The target is the BrnT family toxin from Cyanophyceae, and the binder is a nanobody.

Target: MARSRFYLDRLKSTSNVHFPIEMKYQWDNNKATGNLRKHGIDFADAVSIFKDDLAITIFDERFEEERYVTIGIDALGRVLVVVYTVRGDEIRLISARKATRKEQQQYQEG

Starting binder: QVQLQESGGGLVQAGGSLRLSCAASGNVRTISYTGWYRQAPGKEREFVAAILIGDSTYYADSVKGRFTISRDNAKNTVYLQMNSLKPEDTAVYYCASNYGLYWGQGTQVTVSS

Predicted starting complex, target first:
């Protein structure tokens, strides 16, 4: 829906973003700036992968802090790998980058 | 395309128990997050509990110690066991999956004095 994409495109720069679907997206602004510089991905744009019904989500057991990794396609057609934490109904983004060729194959194969 | 169906709601006296179910069906690739939310008349929808793909659970402060969320992966079903129910728990309860991408239609829970 064009209004849904427009709504997402208007939600950048704040750590307290509310969507009609009740999940709250948050991030540290310094990390978002660093991520944009390092990977070229704006966190506000990256949250659109959570609307991808073909996204793959993995629990990353390697960290003491629980981290989740979602591989999904964003509103711009890019396959991204997004790392985040979850607390209740809040998603806090840690990093977002383009998927590697192997990760794109994983996304395509299911 | 995931369809969610809640069940288990009803009328119960204060102090009683109910078990809600959220059954997921359809073309399911990953069910990453299943949350329960509730909405009482005239109030905003509020978070109740969530279970994540790694089995971590979270609860709103108002239900901690009384409600338990769990999952049966073989049935693609998430449960909310609600004990020690209070009149303020009266609401329509909704399940949502994949961080709110999919929602059920809700089940009414009414707790009488």
């Amino acid at each position: 829906m064009a209004r849904s994409r427009f709504y997402l495109d208007r939600l950048k720069s704040t750590s307290n973003v509310h969507f009609p679907i009740e999940m709250k997206y948050q991030w540290d602004n310094n990390k978002a700036t660093g991520n944009l510089r390092k990977h070229g991905i704006d966190f506000a744009d990256a949250v659109s992968i959570f609307k991808d019904d073909l996204a793959i989500t993995i629990f990353d057991e390697r960290f003491e802090e629980e981290r989740y990794v979602t591989i999904g396609i964003d509103a711009l057609g890019r396959v991204l790998v997004v790392v985040y934490t979850v607390r209740g109904d809040e998603i806090r983004l840690i990093s977002a980058r383009k998927a590697t060729r192997k990760e794109q194959q994983q996304y395509q194969e299911g | 395309q995931v369809q969610l169906q809640e069940s288990g709601g009803g009328l119960v006296q204060a102090g009683g128990s109910l078990r809600l179910s959220c059954a997921a069906s359809g073309n399911v690739r990953t069910i990453s997050y299943t949350g329960w939310y509730r909405q009482a008349p005239g109030k905003e929808r509020e978070f109740v509990a969530a279970i994540l793909i790694g089995d971590s659970t979270y609860y709103a402060d108002s239900v901690k110690g009384r409600f338990t969320i769990s999952r049966d992966n073989a049935k693609n079903t998430v449960y909310l066991q609600m004990n020690s129910l209070k009149p303020e728990d009266t609401a329509v309860y909704y399940c949502a999956s994949n961080y709110g991408l999919y929602w059920g239609q809700g089940t009414q829970v009414t707790v009488s004095s």

Every structure and every binding outcome described here was computed by a structure prediction model; none was measured in a lab.

### Candidate 1: L101Q

The starting binder is the first incumbent. Its Leu101, in CDR3, rests against Lys51 and Asp53 of the target. The mutation replaces this greasy side chain with a polar one of similar length.

Once L101Q is made, the binder is predicted to grip the target more loosely than the incumbent does. The model doesn't settle on a clear placement for Gln101, so there are no new contacts to read. A plausible reason is that glutamine pays a cost for leaving water that leucine does not. The starting binder stays the incumbent.

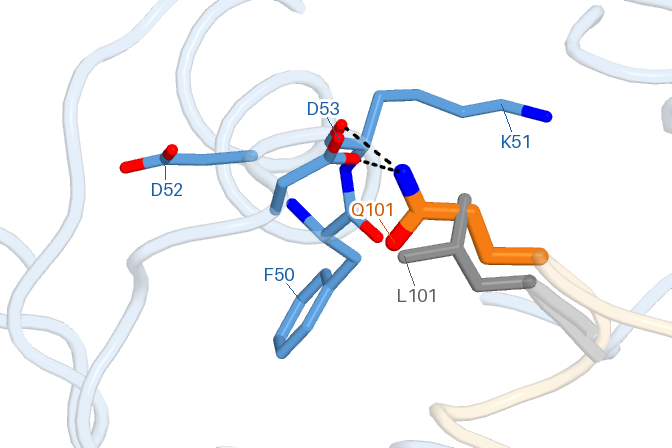
Close-up of L101Q near target residues Phe50, Lys51, Asp52 and Asp53, with the old side chain in gray, the new one in orange and the target's residues in blue. The close-ups each come from a single predicted structure, whose polar contacts are dashed; the description keeps to bonds found in a majority of the models.

### Candidate 2: Y99F

Tyr99, also in CDR3, sits in a mostly hydrophobic patch of the target: Met23, Phe50, Val86 and Ile91, plus Tyr84, with which it also shares a hydrogen bond. Y99F keeps the ring and removes only the hydroxyl.

Consider Y99F, which is predicted to worsen binding here. Phe99 still touches all five of those residues, but the hydrogen bond to Tyr84 is gone. That loss is the likeliest explanation, and the small contacts gained elsewhere, such as the binder's Tyr37 meeting Ile21, don't appear to make up for it. The incumbent is unchanged.

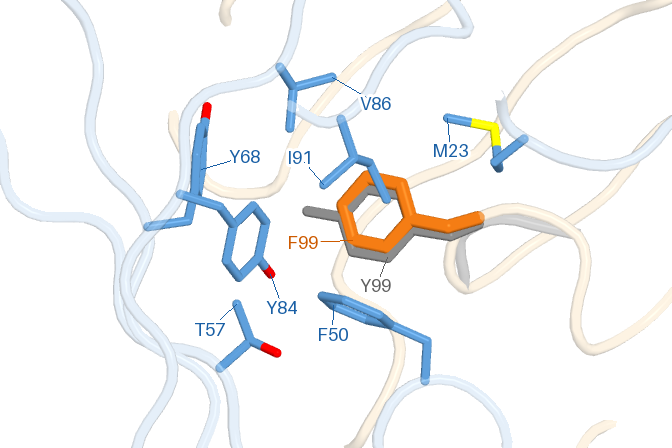
Close-up of Y99F, with target residues including Met23, Phe50, Tyr84, Val86 and Ile91.

### Candidate 3: G54T

Gly54 is in CDR2, close to the target's Phe59 and Tyr68 but with almost no contact to either. G54T gives the position a real side chain, part methyl and part hydroxyl.

Relative to the incumbent, G54T is predicted to make the binder an equivalent binder of the target. Thr54 does find partners, lying against Phe59 and Tyr68 and hydrogen-bonding to Tyr68. Meanwhile the binder's Tyr58 loses its hydrogen bond to Glu66, so gains and losses may roughly cancel. The incumbent stays as it was.

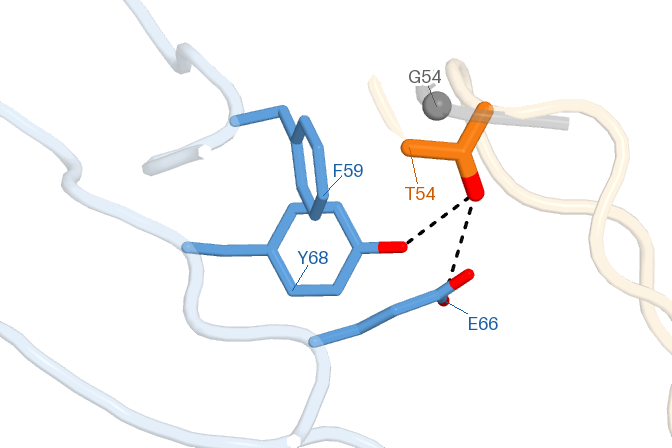
Close-up of G54T beside target residues Phe59, Glu66 and Tyr68.

### Candidate 4: Y33W

Tyr33, in CDR1, touches the target's Met23 and Val86, and its side chain hydrogen-bonds to the backbone of Gly88. Y33W swaps one aromatic residue for a larger one that can still form a hydrogen bond.

The Y33W variant should bind the target more tightly than the incumbent, according to the model. Trp33 keeps Met23 and the hydrogen bond to the Gly88 backbone, and exchanges Val86 for Asp89. Nearby, the binder's Tyr37 now hydrogen-bonds to Asp89, and Ile53 reaches Ile58 and Phe59. The broader aromatic surface probably helps, without giving up the polar contact. Y33W is carried forward, and the binder with Trp33 is the new incumbent.

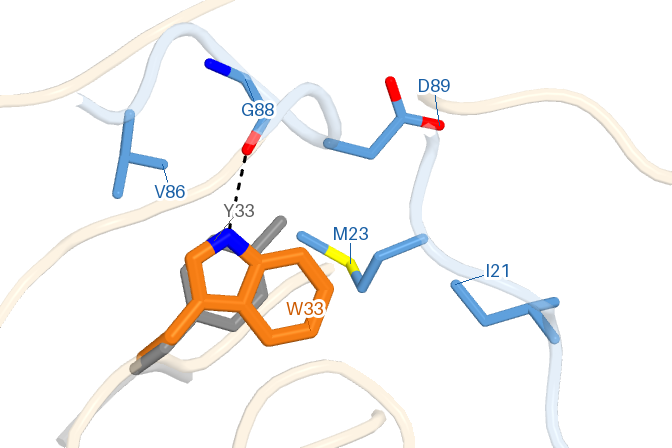
Close-up of Y33W, with target residues Ile21, Met23, Val86, Gly88 and Asp89.

### Candidate 5: Y99F

The same CDR3 mutation now comes up with Trp33 in place. Tyr99 has the same partners as before: Met23, Phe50, Tyr84, Val86 and Ile91, with the hydrogen bond to Tyr84.

If Y99F goes ahead, the incumbent is predicted to remain the better binder of the target. Phe99 again holds the hydrophobic contacts and again lacks the hydrogen bond, which remains the simplest explanation. The binder's Tyr102 picks up Asp53, while Ile53 lets go of Thr57 and Ile58. Tyr99 stays.

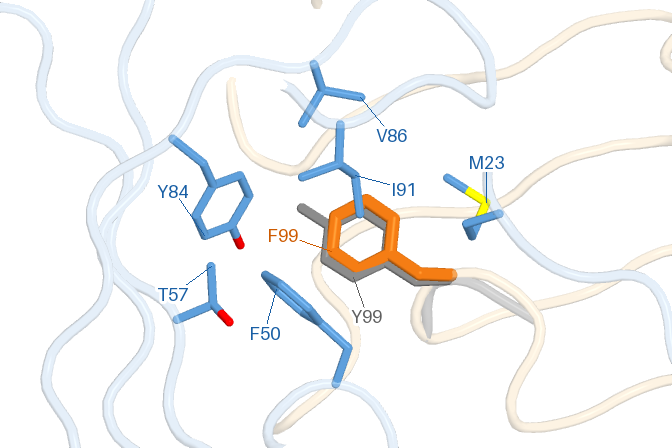
Close-up of Y99F in the Trp33 binder, with target residues including Met23, Phe50, Tyr84, Val86 and Ile91.

### Candidate 6: Y58N

Tyr58, at the end of CDR2, lies against Arg87 and Gly88 of the target and hydrogen-bonds to the backbone of Val86. Y58N replaces a large aromatic side chain with a small polar one.

Once Y58N is made, the binder is predicted to grip the target more tightly than the incumbent does. Asn58 still touches Arg87 and Gly88, and its hydrogen bond now goes to the backbone of Gly88. The binder's Arg29 also gains contact with Leu54 and hydrogen bonds to the backbones of Leu54 and Tyr107. It seems that a compact polar group is enough here. Y58N is carried forward, so the incumbent now has Trp33 and Asn58.

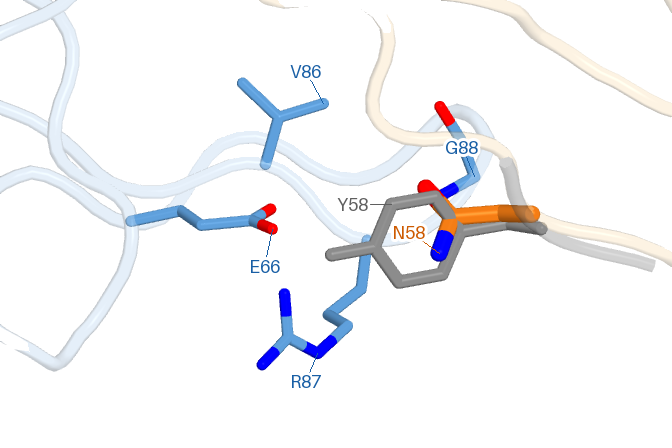
Close-up of Y58N beside target residues Glu66, Val86, Arg87 and Gly88.

### Candidate 7: Y99F and L101Q

Two CDR3 mutations arrive together. Tyr99 has its familiar hydrophobic surroundings and the hydrogen bond to Tyr84; Leu101 rests against Lys51 and Asp53.

Consider Y99F with L101Q, a pair predicted to worsen binding by a large margin. Phe99 loses Tyr84 altogether. Gln101 keeps Lys51, adding a hydrogen bond to its backbone, but drops Asp53. Arg29's contacts with Leu54 and Tyr107 vanish too. Lost polar contacts probably contribute, though the pair alone can't show which mutation does more harm. The incumbent stands.

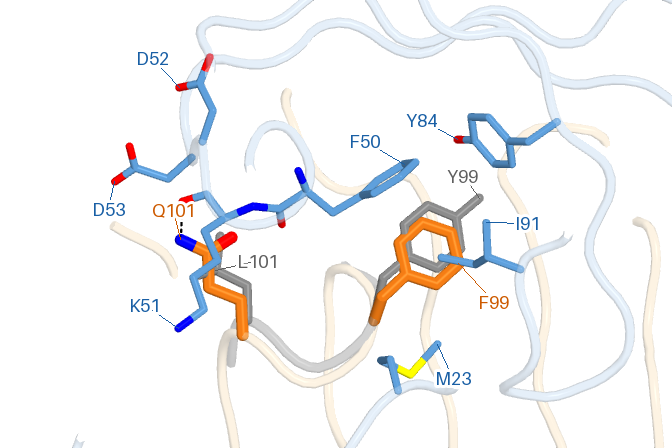
Close-up of Y99F and L101Q, with target residues including Met23, Phe50, Lys51, Asp53 and Tyr84.

### Candidate 8: Y99L

Here Tyr99, with the same partners, gives way to leucine, which is hydrophobic but has neither a ring nor a hydroxyl.

Relative to the incumbent, Y99L is predicted to make the binder a much poorer binder of the target. No reliable placement emerges for Leu99. The likely reason is that leucine offers neither the flat aromatic face nor the hydrogen bond that tyrosine brings to this patch. Tyr99 stays.

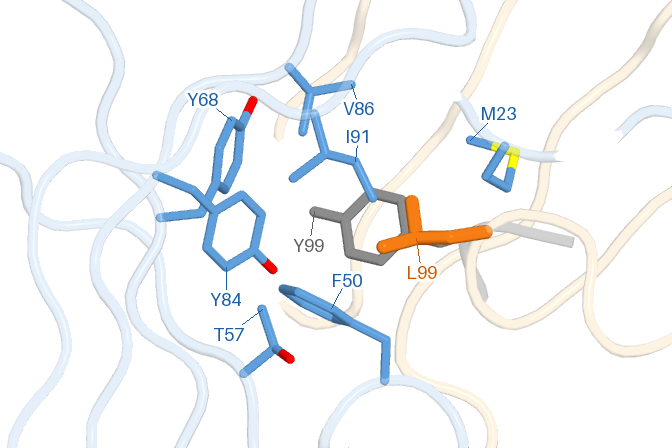
Close-up of Y99L, with target residues including Met23, Phe50, Tyr84, Val86 and Ile91.

### Candidate 9: W33Y and Y99F

W33Y reverses an earlier gain while Y99F removes the hydroxyl in CDR3. Trp33 touches Met23 and Asp89 and hydrogen-bonds to the backbone of Gly88; Tyr99 is placed as before.

The W33Y and Y99F variant should bind the target far less tightly than the incumbent, the model suggests. Tyr33 keeps only its hydrogen bond to Gly88, Phe99 loses the one to Tyr84, and Arg29 again loses Leu54 and Tyr107. Less aromatic surface and one hydrogen bond fewer both fit the result, but the shares can't be separated here. The incumbent is unchanged.

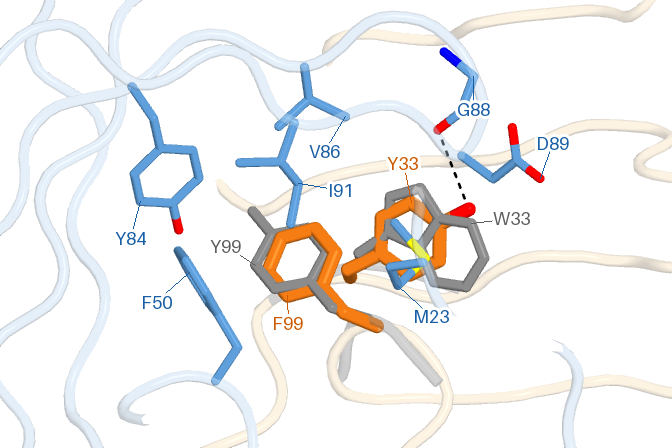
Close-up of Y99F and W33Y, with target residues including Met23, Tyr84, Val86, Gly88 and Asp89.

### Candidate 10: Y99F

Now Y99F is alone on the incumbent with Trp33 and Asn58. Tyr99 still has its hydrophobic neighbors and its hydrogen bond to Tyr84.

If Y99F goes ahead, the incumbent is predicted to remain the better binder of the target, and by a wide margin. Phe99 keeps its neighbors without the hydrogen bond. New contacts appear, including Tyr102 to Asp53 and Trp103 to Ile21, but Arg29 loses Leu54 and Tyr107. The missing hydroxyl is again the plainest suspect. Tyr99 stays.

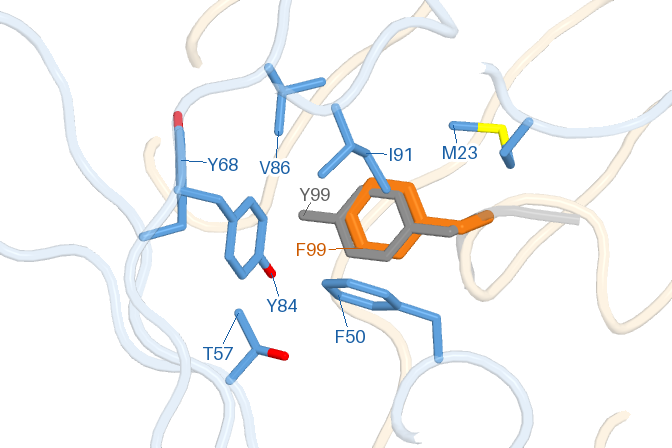
Close-up of Y99F in the binder with Trp33 and Asn58, with target residues including Met23, Phe50, Tyr84, Val86 and Ile91.

### Candidate 11: S32G and Y99F

Ser32, in CDR1, touches the target's Thr57. S32G strips away its side chain, and Y99F accompanies it, with Tyr99 placed as before.

Once S32G and Y99F are made, the binder is predicted to grip the target much more loosely than the incumbent does. Neither new residue has a dependable placement, so the contacts don't explain the drop. Y99F alone has already given a similar result, which leaves the effect of S32G unknown. The incumbent stands.

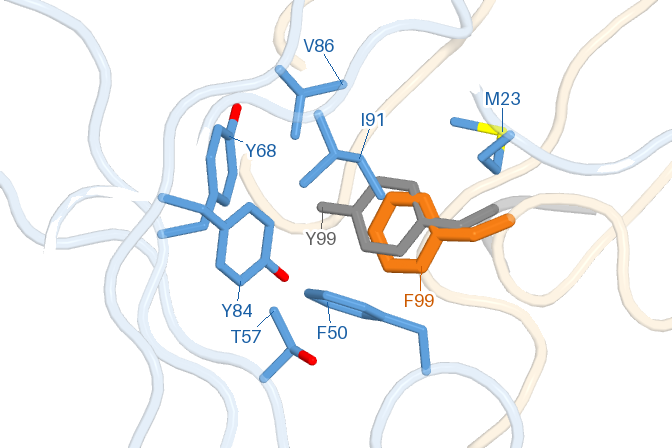
Close-up of Y99F from the variant that also carries S32G, with target residues including Met23, Phe50, Tyr84, Val86 and Ile91.

### Candidate 12: G54S and G100P

Two glycines change. Gly54 in CDR2 sits near Phe59 and Tyr68, and Gly100 in CDR3 near Ile21, both with only marginal contact.

Consider G54S with G100P, a pair predicted to worsen binding severely. Neither new side chain is placed with confidence. Proline stiffens a backbone that glycine leaves flexible, so G100P may be disturbing CDR3, but neither mutation is isolated. Both glycines stay.

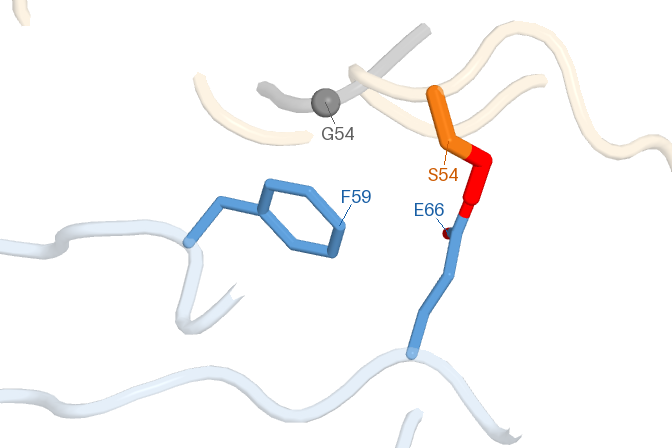
Close-up of G54S beside target residues Phe59 and Glu66.

### Candidate 13: T30I

Thr30, in CDR1, hydrogen-bonds through its side chain to the backbone of Thr57. T30I keeps a branched shape but makes it wholly hydrophobic.

Relative to the incumbent, T30I is predicted to make the binder a far poorer binder of the target. Ile30 only grazes Asp53 and Ala55, and Arg29 loses Leu54 and Tyr107. Isoleucine's side chain can't form the hydrogen bond, which probably accounts for part of the loss. Thr30 stays.

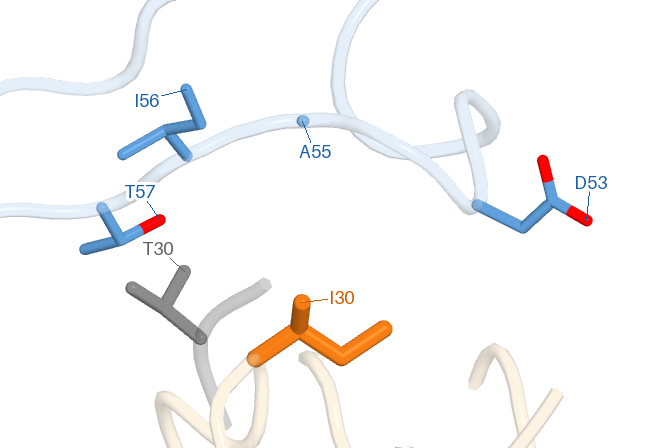
Close-up of T30I, with target residues Asp53, Ala55, Ile56 and Thr57.

### Candidate 14: V28T and Y99F

Val28, in CDR1, has no steady contact with the target. V28T makes it more polar, and Y99F once more takes the hydroxyl from Tyr99, along with its hydrogen bond to Tyr84.

The V28T and Y99F variant should bind the target more tightly than the incumbent, by the model's reckoning. Phe99 now touches Met23, Val86, Asp89 and Ile91, while Tyr102 meets Asp53 and Trp103 meets Ile21. Thr28 still has no steady contact, and Arg29's contacts are lost just as with Y99F alone. The contacts therefore don't explain why this pair succeeds where Y99F by itself does not, and V28T hasn't been tried alone. Both mutations are carried forward: the incumbent now has Thr28, Trp33, Asn58 and Phe99.

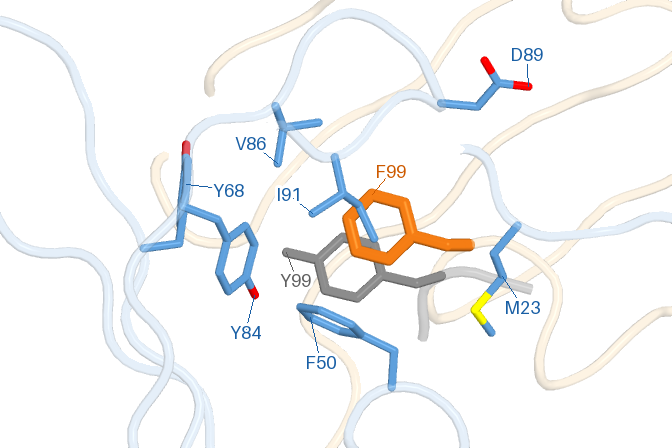
Close-up of Y99F from the variant that also carries V28T, with target residues including Met23, Tyr84, Val86, Asp89 and Ile91.

### Candidate 15: S56A

Ser56, in CDR2, hydrogen-bonds to the target's Glu66. S56A removes just the hydroxyl.

If S56A goes ahead, the incumbent is predicted to remain the better binder of the target. Ala56 has only glancing contact with Glu66 and Tyr68. Losing a polar partner for a charged residue is the likely cause. Ser56 stays.

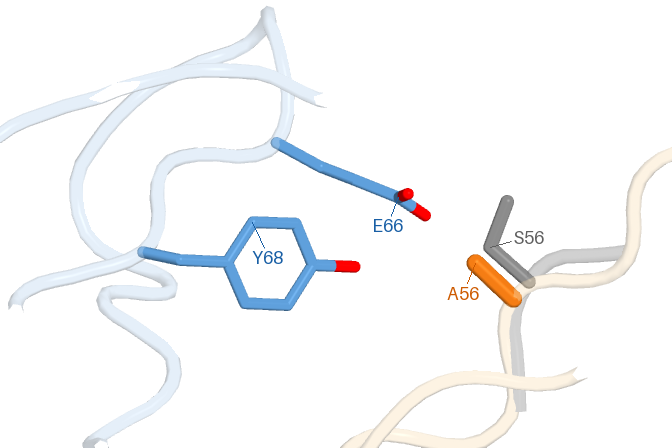
Close-up of S56A beside target residues Glu66 and Tyr68.

### Candidate 16: T30Y

In the current incumbent, Thr30 rests against Leu54 of the target. T30Y puts a much larger aromatic side chain there, still with a hydroxyl.

Once T30Y is made, the binder is predicted to grip the target about as tightly as the incumbent does. Tyr30 touches Leu54 just as Thr30 did, so the extra size seems to buy no new contact. The incumbent stays as it was.

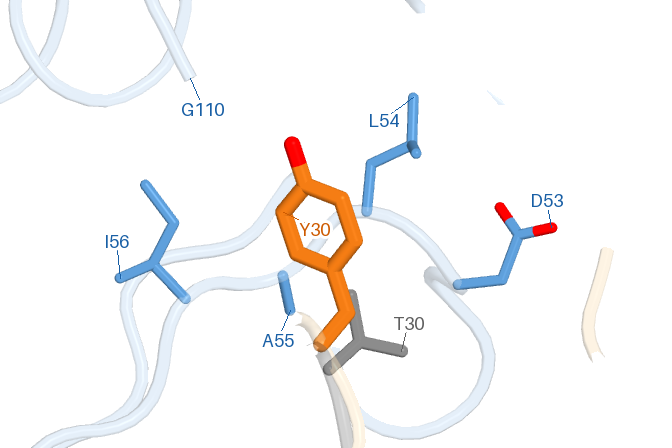
Close-up of T30Y, with target residues including Asp53, Leu54, Ala55 and Ile56.

### The overall best

The best design is the one with V28T, Y33W, Y58N and Y99F, predicted to bind far better than the starting binder.

Final binder: QVQLQESGGGLVQAGGSLRLSCAASGNTRTISWTGWYRQAPGKEREFVAAILIGDSTNYADSVKGRFTISRDNAKNTVYLQMNSLKPEDTAVYYCASNFGLYWGQGTQVTVSS

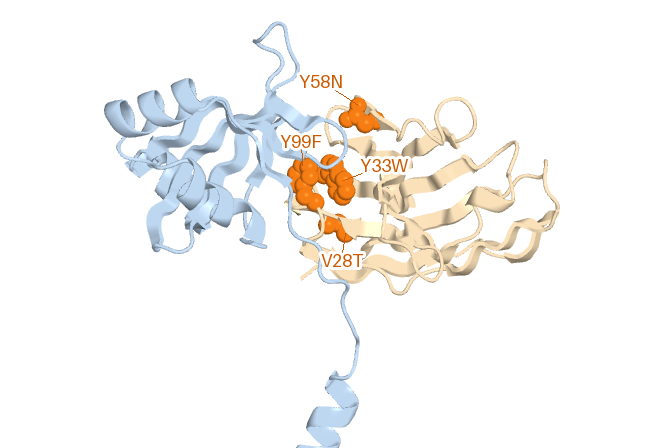
The whole final complex, with the target in pale blue, the binder in pale orange and the side chains that differ from the start as orange spheres.

### What this target wants from a binder

The predictions favor a broad aromatic at position 33, where tryptophan touches Asp89 and hydrogen-bonds to the Gly88 backbone. At 58 they favor a small polar residue, with asparagine improving on tyrosine.

Position 99 faces Met23, Val86 and Ile91 and appears to want an aromatic ring; leucine fares badly. Whether tyrosine or phenylalanine is better depends on the rest of the binder: phenylalanine wins only alongside V28T, for reasons the contacts don't reveal.

At 101, leucine is the safer choice against Lys51 and Asp53. Ser56 is worth keeping for Glu66. Position 30 tolerates threonine or tyrosine, but isoleucine looks costly. Threonine at 54 changes little, whereas changing Gly54 and Gly100 together, to serine and proline, is best avoided, with the blame unassigned.